# Mutating a minibinder against a Deinococcus DUF3197 protein

The target is a DUF3197 domain-containing protein from Deinococcus.

Target sequence: MNVADPLGVPGAPQETLNAVMARVEGSELTGGRLILVTDRQGERPRAGYAALLVTGQGAGASAVVTAAAFGPRFGAAGAQALSALVRWAEGQNLPVRETVLSASDFTRVLAEPDADEVAHLVASSNPSDPGIYTVRPVPAGS

Starting binder: SQLERYHALDREFRRAFRDVRRRKGGSDELVETVQRLELESAAFRGSPFIEEHFRERIAILRRFLQ

Here is the predicted structure of the unmutated complex.
């Protein structure tokens, strides 16, 4: 598994989303999956996520991890970026999964993820309903 | 820009972290790197998630100085 350098900026939802979209532009996503990584189990209204995008299969698979920038922990912009990322994944027919880590594991794994750590994140992930991450569009006139 | 500064400093952290995991460089070099990261991360005052990011990573490197 080939692990790219991390994308995005901590707590910068739009910059991080833009980096992911630029990275995947023109890429073959067949067999891929989106894994949302968080250290906040059961606190979804305040959760923050990093994103792990895996493409390909087996030893030739590629992976990239983002900074923690998605979800309501990072304000309305963070929640909107998470929604946009998940809707993008749905449009690409990418399964959405979730991995929950302890706070210390979250920090350690995101510091310099390697192939073994990415494989662990993938193996420990659970299927997730994309609908729990999406937000309604902001009403017109806001 | 502040985003360019973030990425440059984060690359410096990642190089240092790879070096300590591979047992490269001496403790004096690591001390100097930690001091530089502490000093330069002060530029992100007012960006609490970036400050937290570097605080946590500096703590990781300091464990190798024990």
């Amino acid at each position: 598994m080939n692990v790219a350098d991390p994308l995005g900026v901590p707590g910068a939802p739009q910059e991080t989303l833009n980096a992911v979209m630029a990275r995947v532009e023109g890429s073959e996503l067949t067999g891929g999956r989106l894994i949302l990584v968080t250290d906040r189990q059961g606190e979804r209204p305040r959760a923050g996520y990093a994103a792990l995008l895996v493409t390909g299969q087996g030893a030739g698979a590629s992976a990239v991890v983002t900074a923690a920038a998605f979800g309501p922990r990072f304000g309305a912009a963070g929640a909107q970026a998470l929604s946009a990322l998940v809707r993008w994944a749905e449009g690409q027919n990418l399964p959405v999964r979730e991995t929950v880590l302890s706070a210390s594991d979250f920090t350690r794994v995101l510091a310099e993820p390697d192939a073994d750590e990415v494989a662990h994140l993938v193996a420990s992930s659970n299927p997730s309903d994309p609908g729990i991450y999406t937000v309604r569009p902001v009403p017109a006139g806001s | 820009s502040q985003l360019e500064r973030y990425h440059a400093l984060d690359r410096e952290f990642r190089r240092a972290f790879r070096d300590v995991r591979r047992r490269k460089g001496g403790s004096d070099e690591l001390v100097e790197t930690v001091q530089r990261l502490e000093l330069e991360s002060a530029a992100f005052r007012g960006s609490p998630f970036i400050e937290e990011h570097f605080r946590e990573r500096i703590a990781i490197l300091r464990r190798f100085l024990q």

All structures and effects here are computed predictions, not measurements.

## Y6F/F49M/I50M/E56A

If we swap in Y6F/F49M/I50M/E56A, does the binder hold the target any differently?

Prediction: Yes, it holds far less well than the parent, the best design so far (here, the starting binder). In the parent, Y6, F49 and I50 cover the target's V9–G11 loop, and E56 meets target T107. The mutant cannot be placed reliably; flexible methionines may fit that loop poorly.

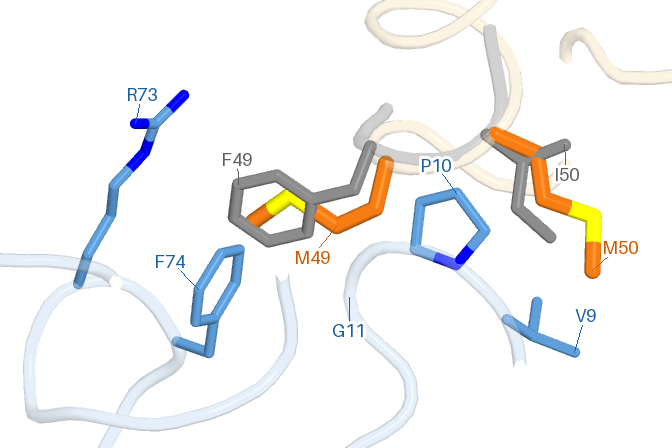
F49M and I50M by target V9, P10, G11, R73 and F74, with old side chains gray, new ones orange and target residues blue. Here and below, any dashes link polar atoms that lie close in one sampled model; the description keeps to bonds found in a majority of the models.

## F13I/F49D/E56R/R57E

I need a binder at least as good as the parent. Does F13I/F49D/E56R/R57E clear that bar?

Prediction: No, it falls far short, with no dependable binding mode. F49D puts a charge where a ring lay against target P10 and F74, which is probably costly. The mutant also shrinks F13, beside target A111, and reverses two charges on helix 3.

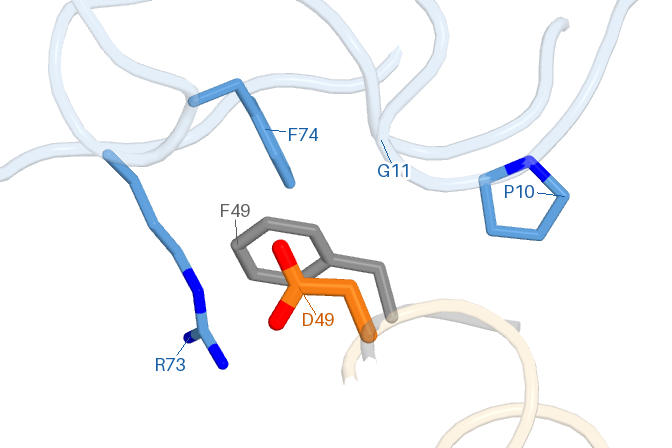
F49D overlaid on the parent's pose, with target P10, G11, R73 and F74.

## G25I/F49Y/H53F/I60V

Weaker or stronger: the binder with G25I/F49Y/H53F/I60V?

Prediction: Stronger, and it becomes the parent. On helix 3, H53 reached only target P10, whereas F53 adds A68, R73 and F74, suggesting that a nonpolar ring suits this patch. Y49 keeps target G11 and F74 but leaves P10 and R73, V60 settles against target T107, and loop residue I25 makes no lasting contact. No single mutation can be credited.

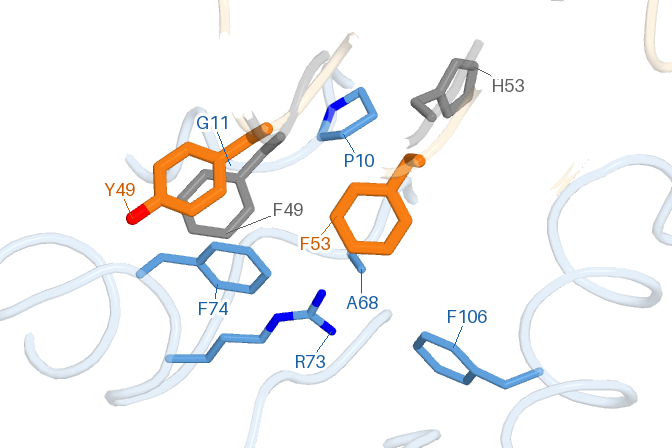
F49Y and H53F by target P10, G11, A68, R73 and F74.

## D10S/V34I/A42E

Does swapping in D10S/V34I/A42E change the binder's hold?

Prediction: Yes, it loses much of its hold. None of these positions touches the target steadily, before or after. Elsewhere, binder R14, F17 and F53 lose target E112, R108 and A68 respectively, while Y49 and R57 gain contacts. The effect seems indirect, and the contacts leave its size unexplained.

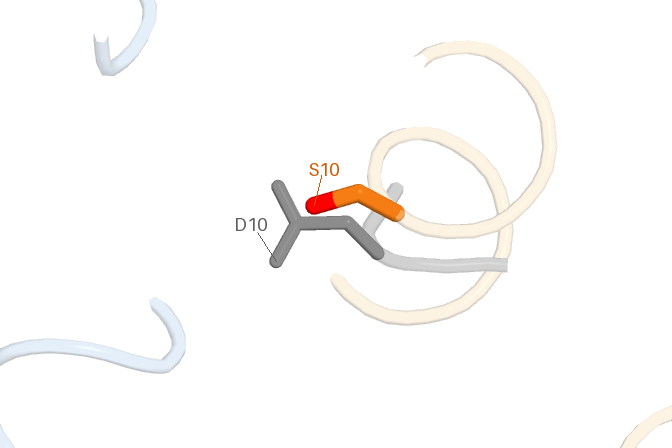
D10S, with no target residue close enough to draw.

## R14L/E52Q/F53Y

Is R14L/E52Q/F53Y at least as good as the parent?

Prediction: No, it is far worse, and its placement is uncertain. R14L removes a positive side chain lying against target P6 and E112, E52Q gives up the salt bridge to target R73, and F53Y adds a hydroxyl near target P10 and F74. Any of these could be responsible.

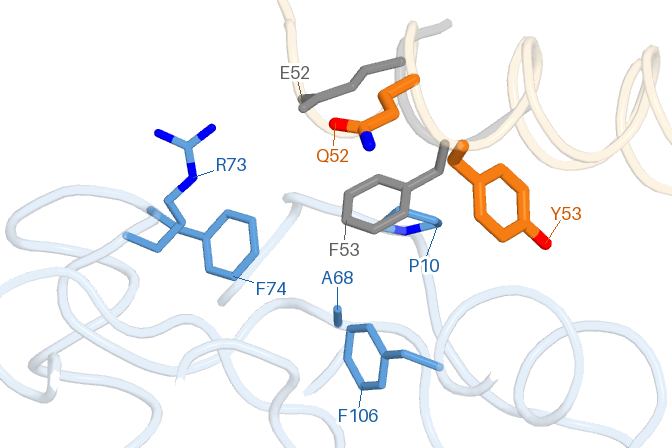
F53Y and E52Q by target P10, A68, R73 and F74.

## R14G/Y49V/F53I/R57V

Weaker or stronger: the binder with R14G/Y49V/F53I/R57V?

Prediction: Much weaker, with no convincing docked structure. Both rings beside target F74 give way to smaller, branched side chains that probably cover less surface. Glycine at 14 removes a contacting side chain and may loosen helix 1.

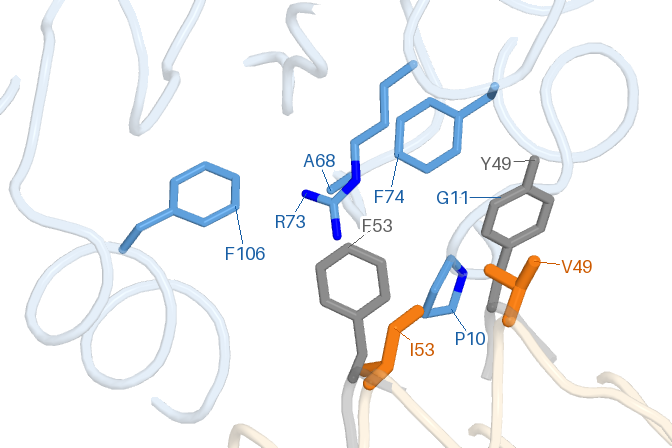
F53I and Y49V overlaid on the parent's pose, with target P10, G11, R73 and F74.

## D10S/S41A/R57S

If we swap in D10S/S41A/R57S, does the binder hold on any differently?

Prediction: Yes, it holds far better and becomes the parent. R57 rested on target T107 and A111, which S57 only grazes; positions 10 and 41 still make no steady contact. Binder F53 moves from target A68, R73 and F74 to L110 and A111, keeping P10. Y49 and I50 both gain target P10, and Y49 hydrogen-bonds to the backbone of target R73.

Removing the bulky arginine may let helix 3 reseat, though R57S is not tested alone. D10S also appeared in a much weaker mutant, so it does not guarantee a gain.

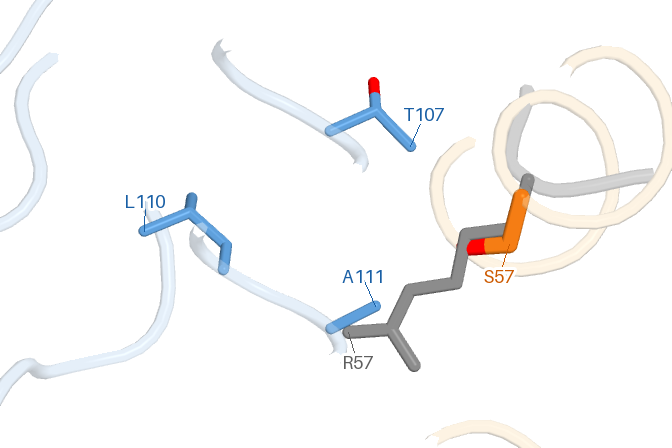
R57S by target T107, L110 and A111.

## H7L/R21Y/Y49D/V60I

I need to match the parent or beat it. Does H7L/R21Y/Y49D/V60I manage that?

Prediction: No, it misses widely, and no trustworthy complex emerges. Tyrosine cannot replace R21's salt bridges to target E112 and D114. Aspartate at 49 again removes a ring, now one that both covers target P10 and bonds to the R73 backbone. These look costlier than the conservative V60I or the peripheral H7L.

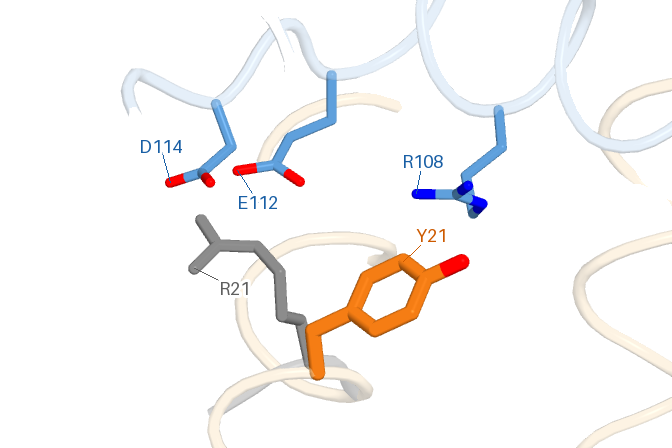
R21Y overlaid on the parent's pose, with target R108, E112 and D114.

## Y6I/R14N/F17I/R18H

Weaker or stronger: the binder with Y6I/R14N/F17I/R18H?

Prediction: Far weaker, with its position unresolved. All four mutations alter helix 1's contact face. Y6 covered target V9 and P10, while R14, F17 and R18 surrounded target E112. Losing two rings and two positive charges plausibly harms both shape and charge matching.

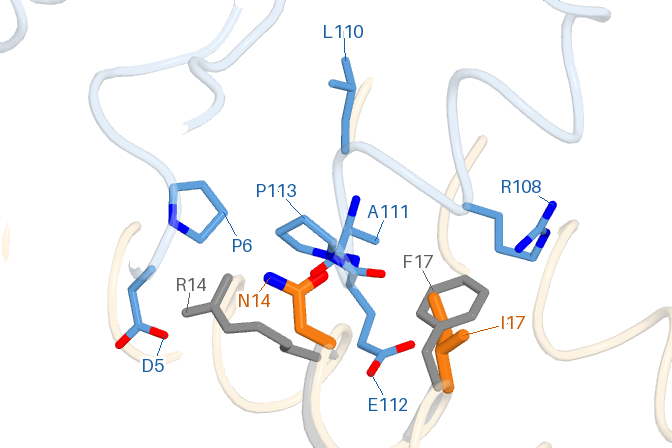
R14N and F17I overlaid on the parent's pose, with target P6, R108, A111 and E112.

## H7N/R14T/F53T/E56I

Does swapping in H7N/R14T/F53T/E56I alter the binder's grip?

Prediction: Yes, the grip weakens sharply, and the model offers no reliable arrangement. Threonine is probably too short to span target P6, A111 and E112 as R14 does, or target P10, L110 and A111 as F53 does. It also favors helices less.

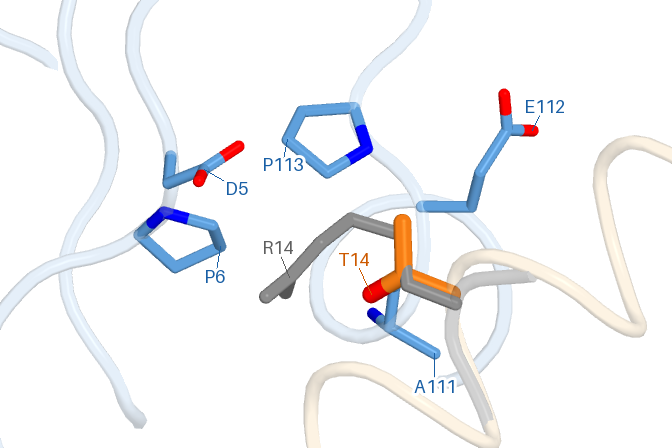
R14T overlaid on the parent's pose, with target P6, A111 and E112.

## L3Q/R18I/R21S/F53T

The parent sets the bar. Does L3Q/R18I/R21S/F53T clear it?

Prediction: No, it falls well below. S21 loses both salt bridges, T53 keeps only target P10, and binder Y49 loses its backbone hydrogen bond. I18 still meets target E112 and Q3 gains a hydrogen bond to target E15, but these apparently cannot compensate.

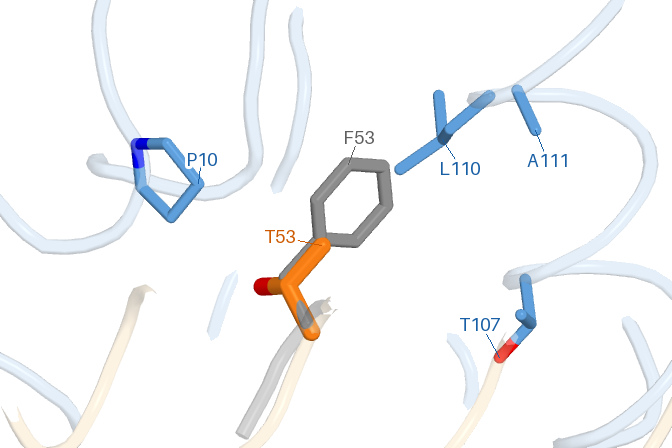
F53T by target P10, T107, L110 and A111.

## Y6N/R14K/F53M/V60H

Weaker or stronger: the binder with Y6N/R14K/F53M/V60H?

Prediction: Much weaker, and the docking is ambiguous. Lysine keeps the charge at 14, but the mutant loses two rings that lay on target P10 and puts a larger, polar residue by target S104 and T107. Whether lysine alone would serve remains open.

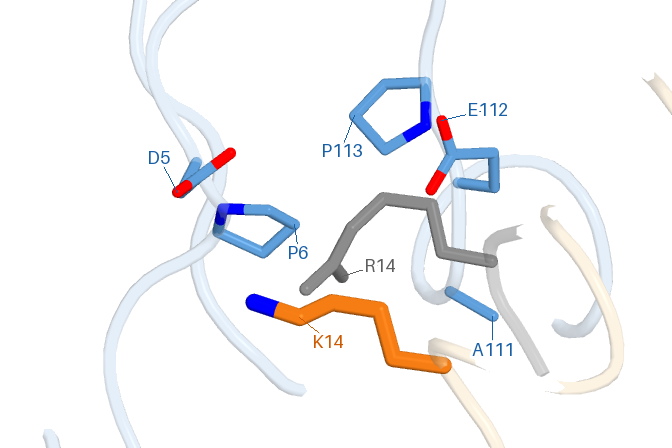
R14K by target P6, A111 and E112.

## R14Q/R18E/R21F/I50V

If we swap in R14Q/R18E/R21F/I50V, does the hold change?

Prediction: Yes, it drops steeply, leaving no credible bound arrangement. Three arginines facing target E112 disappear, and E18 brings a negative charge that probably repels it. I50V also trims a contact with target V9 and P10.

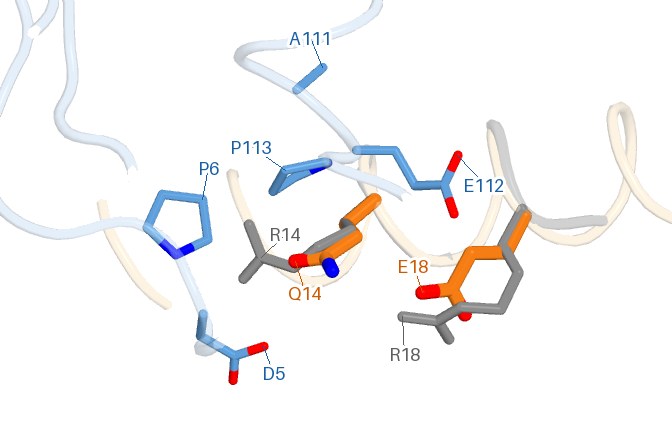
R14Q and R18E overlaid on the parent's pose, with target P6, A111 and E112.

## L3A/F17S/I50T/V60A

I want nothing worse than the parent. Does L3A/F17S/I50T/V60A qualify?

Prediction: No, it is far worse. S17 hydrogen-bonds to target E112 but gives up R108 and A111. A3 and T50 only skim the target, and A60 leaves target S104 and T107. The lost nonpolar contact likely outweighs the new bond.

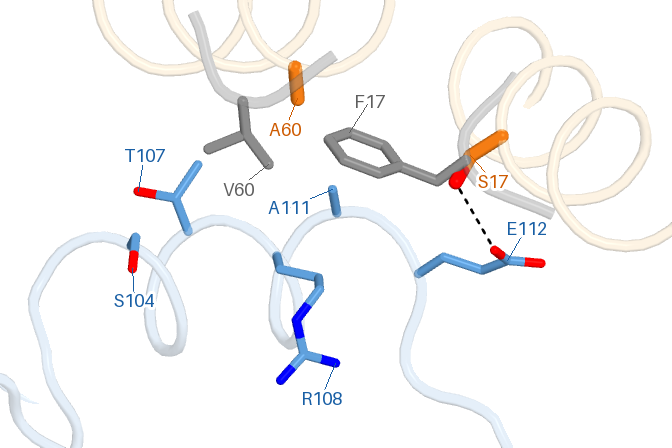
F17S and V60A by target S104, T107, R108, A111 and E112.

## R21Y/Y49G/S57A

Weaker or stronger: the binder with R21Y/Y49G/S57A?

Prediction: Far weaker. Y21 loses the salt bridges and merely brushes target R108. G49 loses target F74 and the backbone hydrogen bond, while position 57 stays marginal. Binder R14 and I50 also shed contacts, suggesting a wider loosening that a new bridge from binder E56 to target R73 cannot offset.

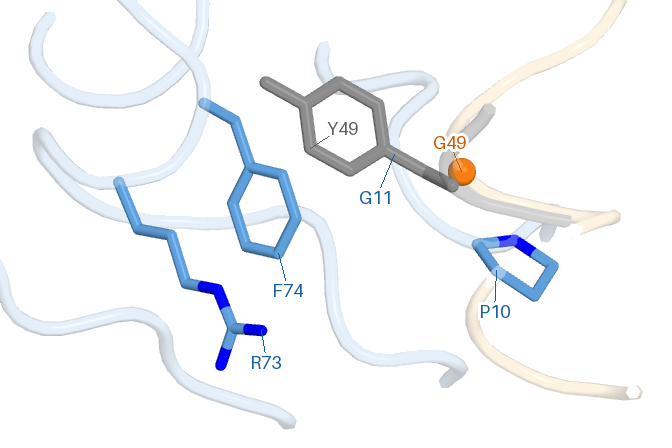
Y49G by target P10, G11, R73 and F74.

## R18M/E56W/R63E

Does swapping in R18M/E56W/R63E make any difference to the hold?

Prediction: Yes, it loses hold, though less drastically than the other weakened mutants. M18 still meets target E112, W56 meets T107, and E63 remains at the fringe of S104. The contacts do not explain the decline; losing positive charge near target E112 may contribute.

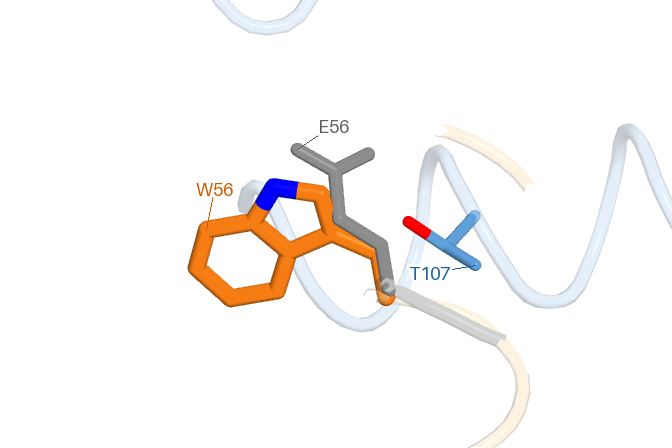
E56W by target T107.

## What does this target want from a binder?

The best design combines G25I/F49Y/H53F/I60V with D10S/S41A/R57S. It is predicted to bind far better than the starting binder, with a confidently modelled interface.

Final binder: SQLERYHALSREFRRAFRDVRRRKIGSDELVETVQRLELEAAAFRGSPYIEEFFRESIAVLRRFLQ

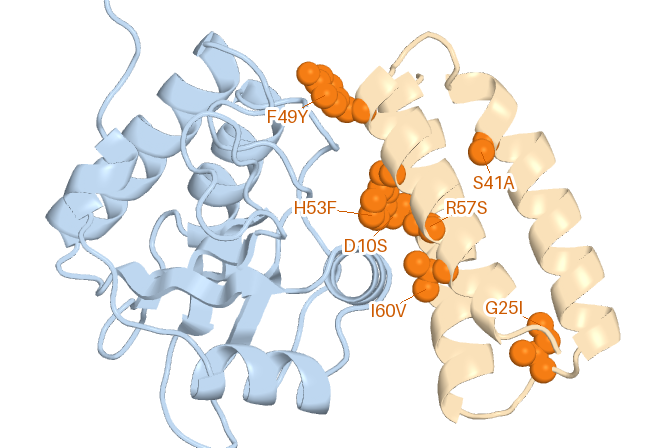
The final complex, with the target pale blue, the binder pale orange and side chains changed from the start as orange spheres.

Every mutant carries several mutations, so preferences at single positions are inferences.

The predictions favor nonpolar cover for the target's V9–G11 loop, supplied by binder Y6, Y49, I50 and F53. Tyrosine at 49 also bonds to the backbone of target R73, whose side chain pairs with binder E52.

Around target E112 and D114, they favor long, positive side chains at binder positions 14, 18 and 21, with the F17 ring against target R108 and A111. Near target T107, they favor a small residue at 57, with E56 and V60 making contact. Binder L3 rests on target E15.

They disfavor replacing the rings at 6, 17, 49 and 53 with small or polar residues, stripping the helix 1 arginines, and trading nonpolar contact for an isolated hydrogen bond.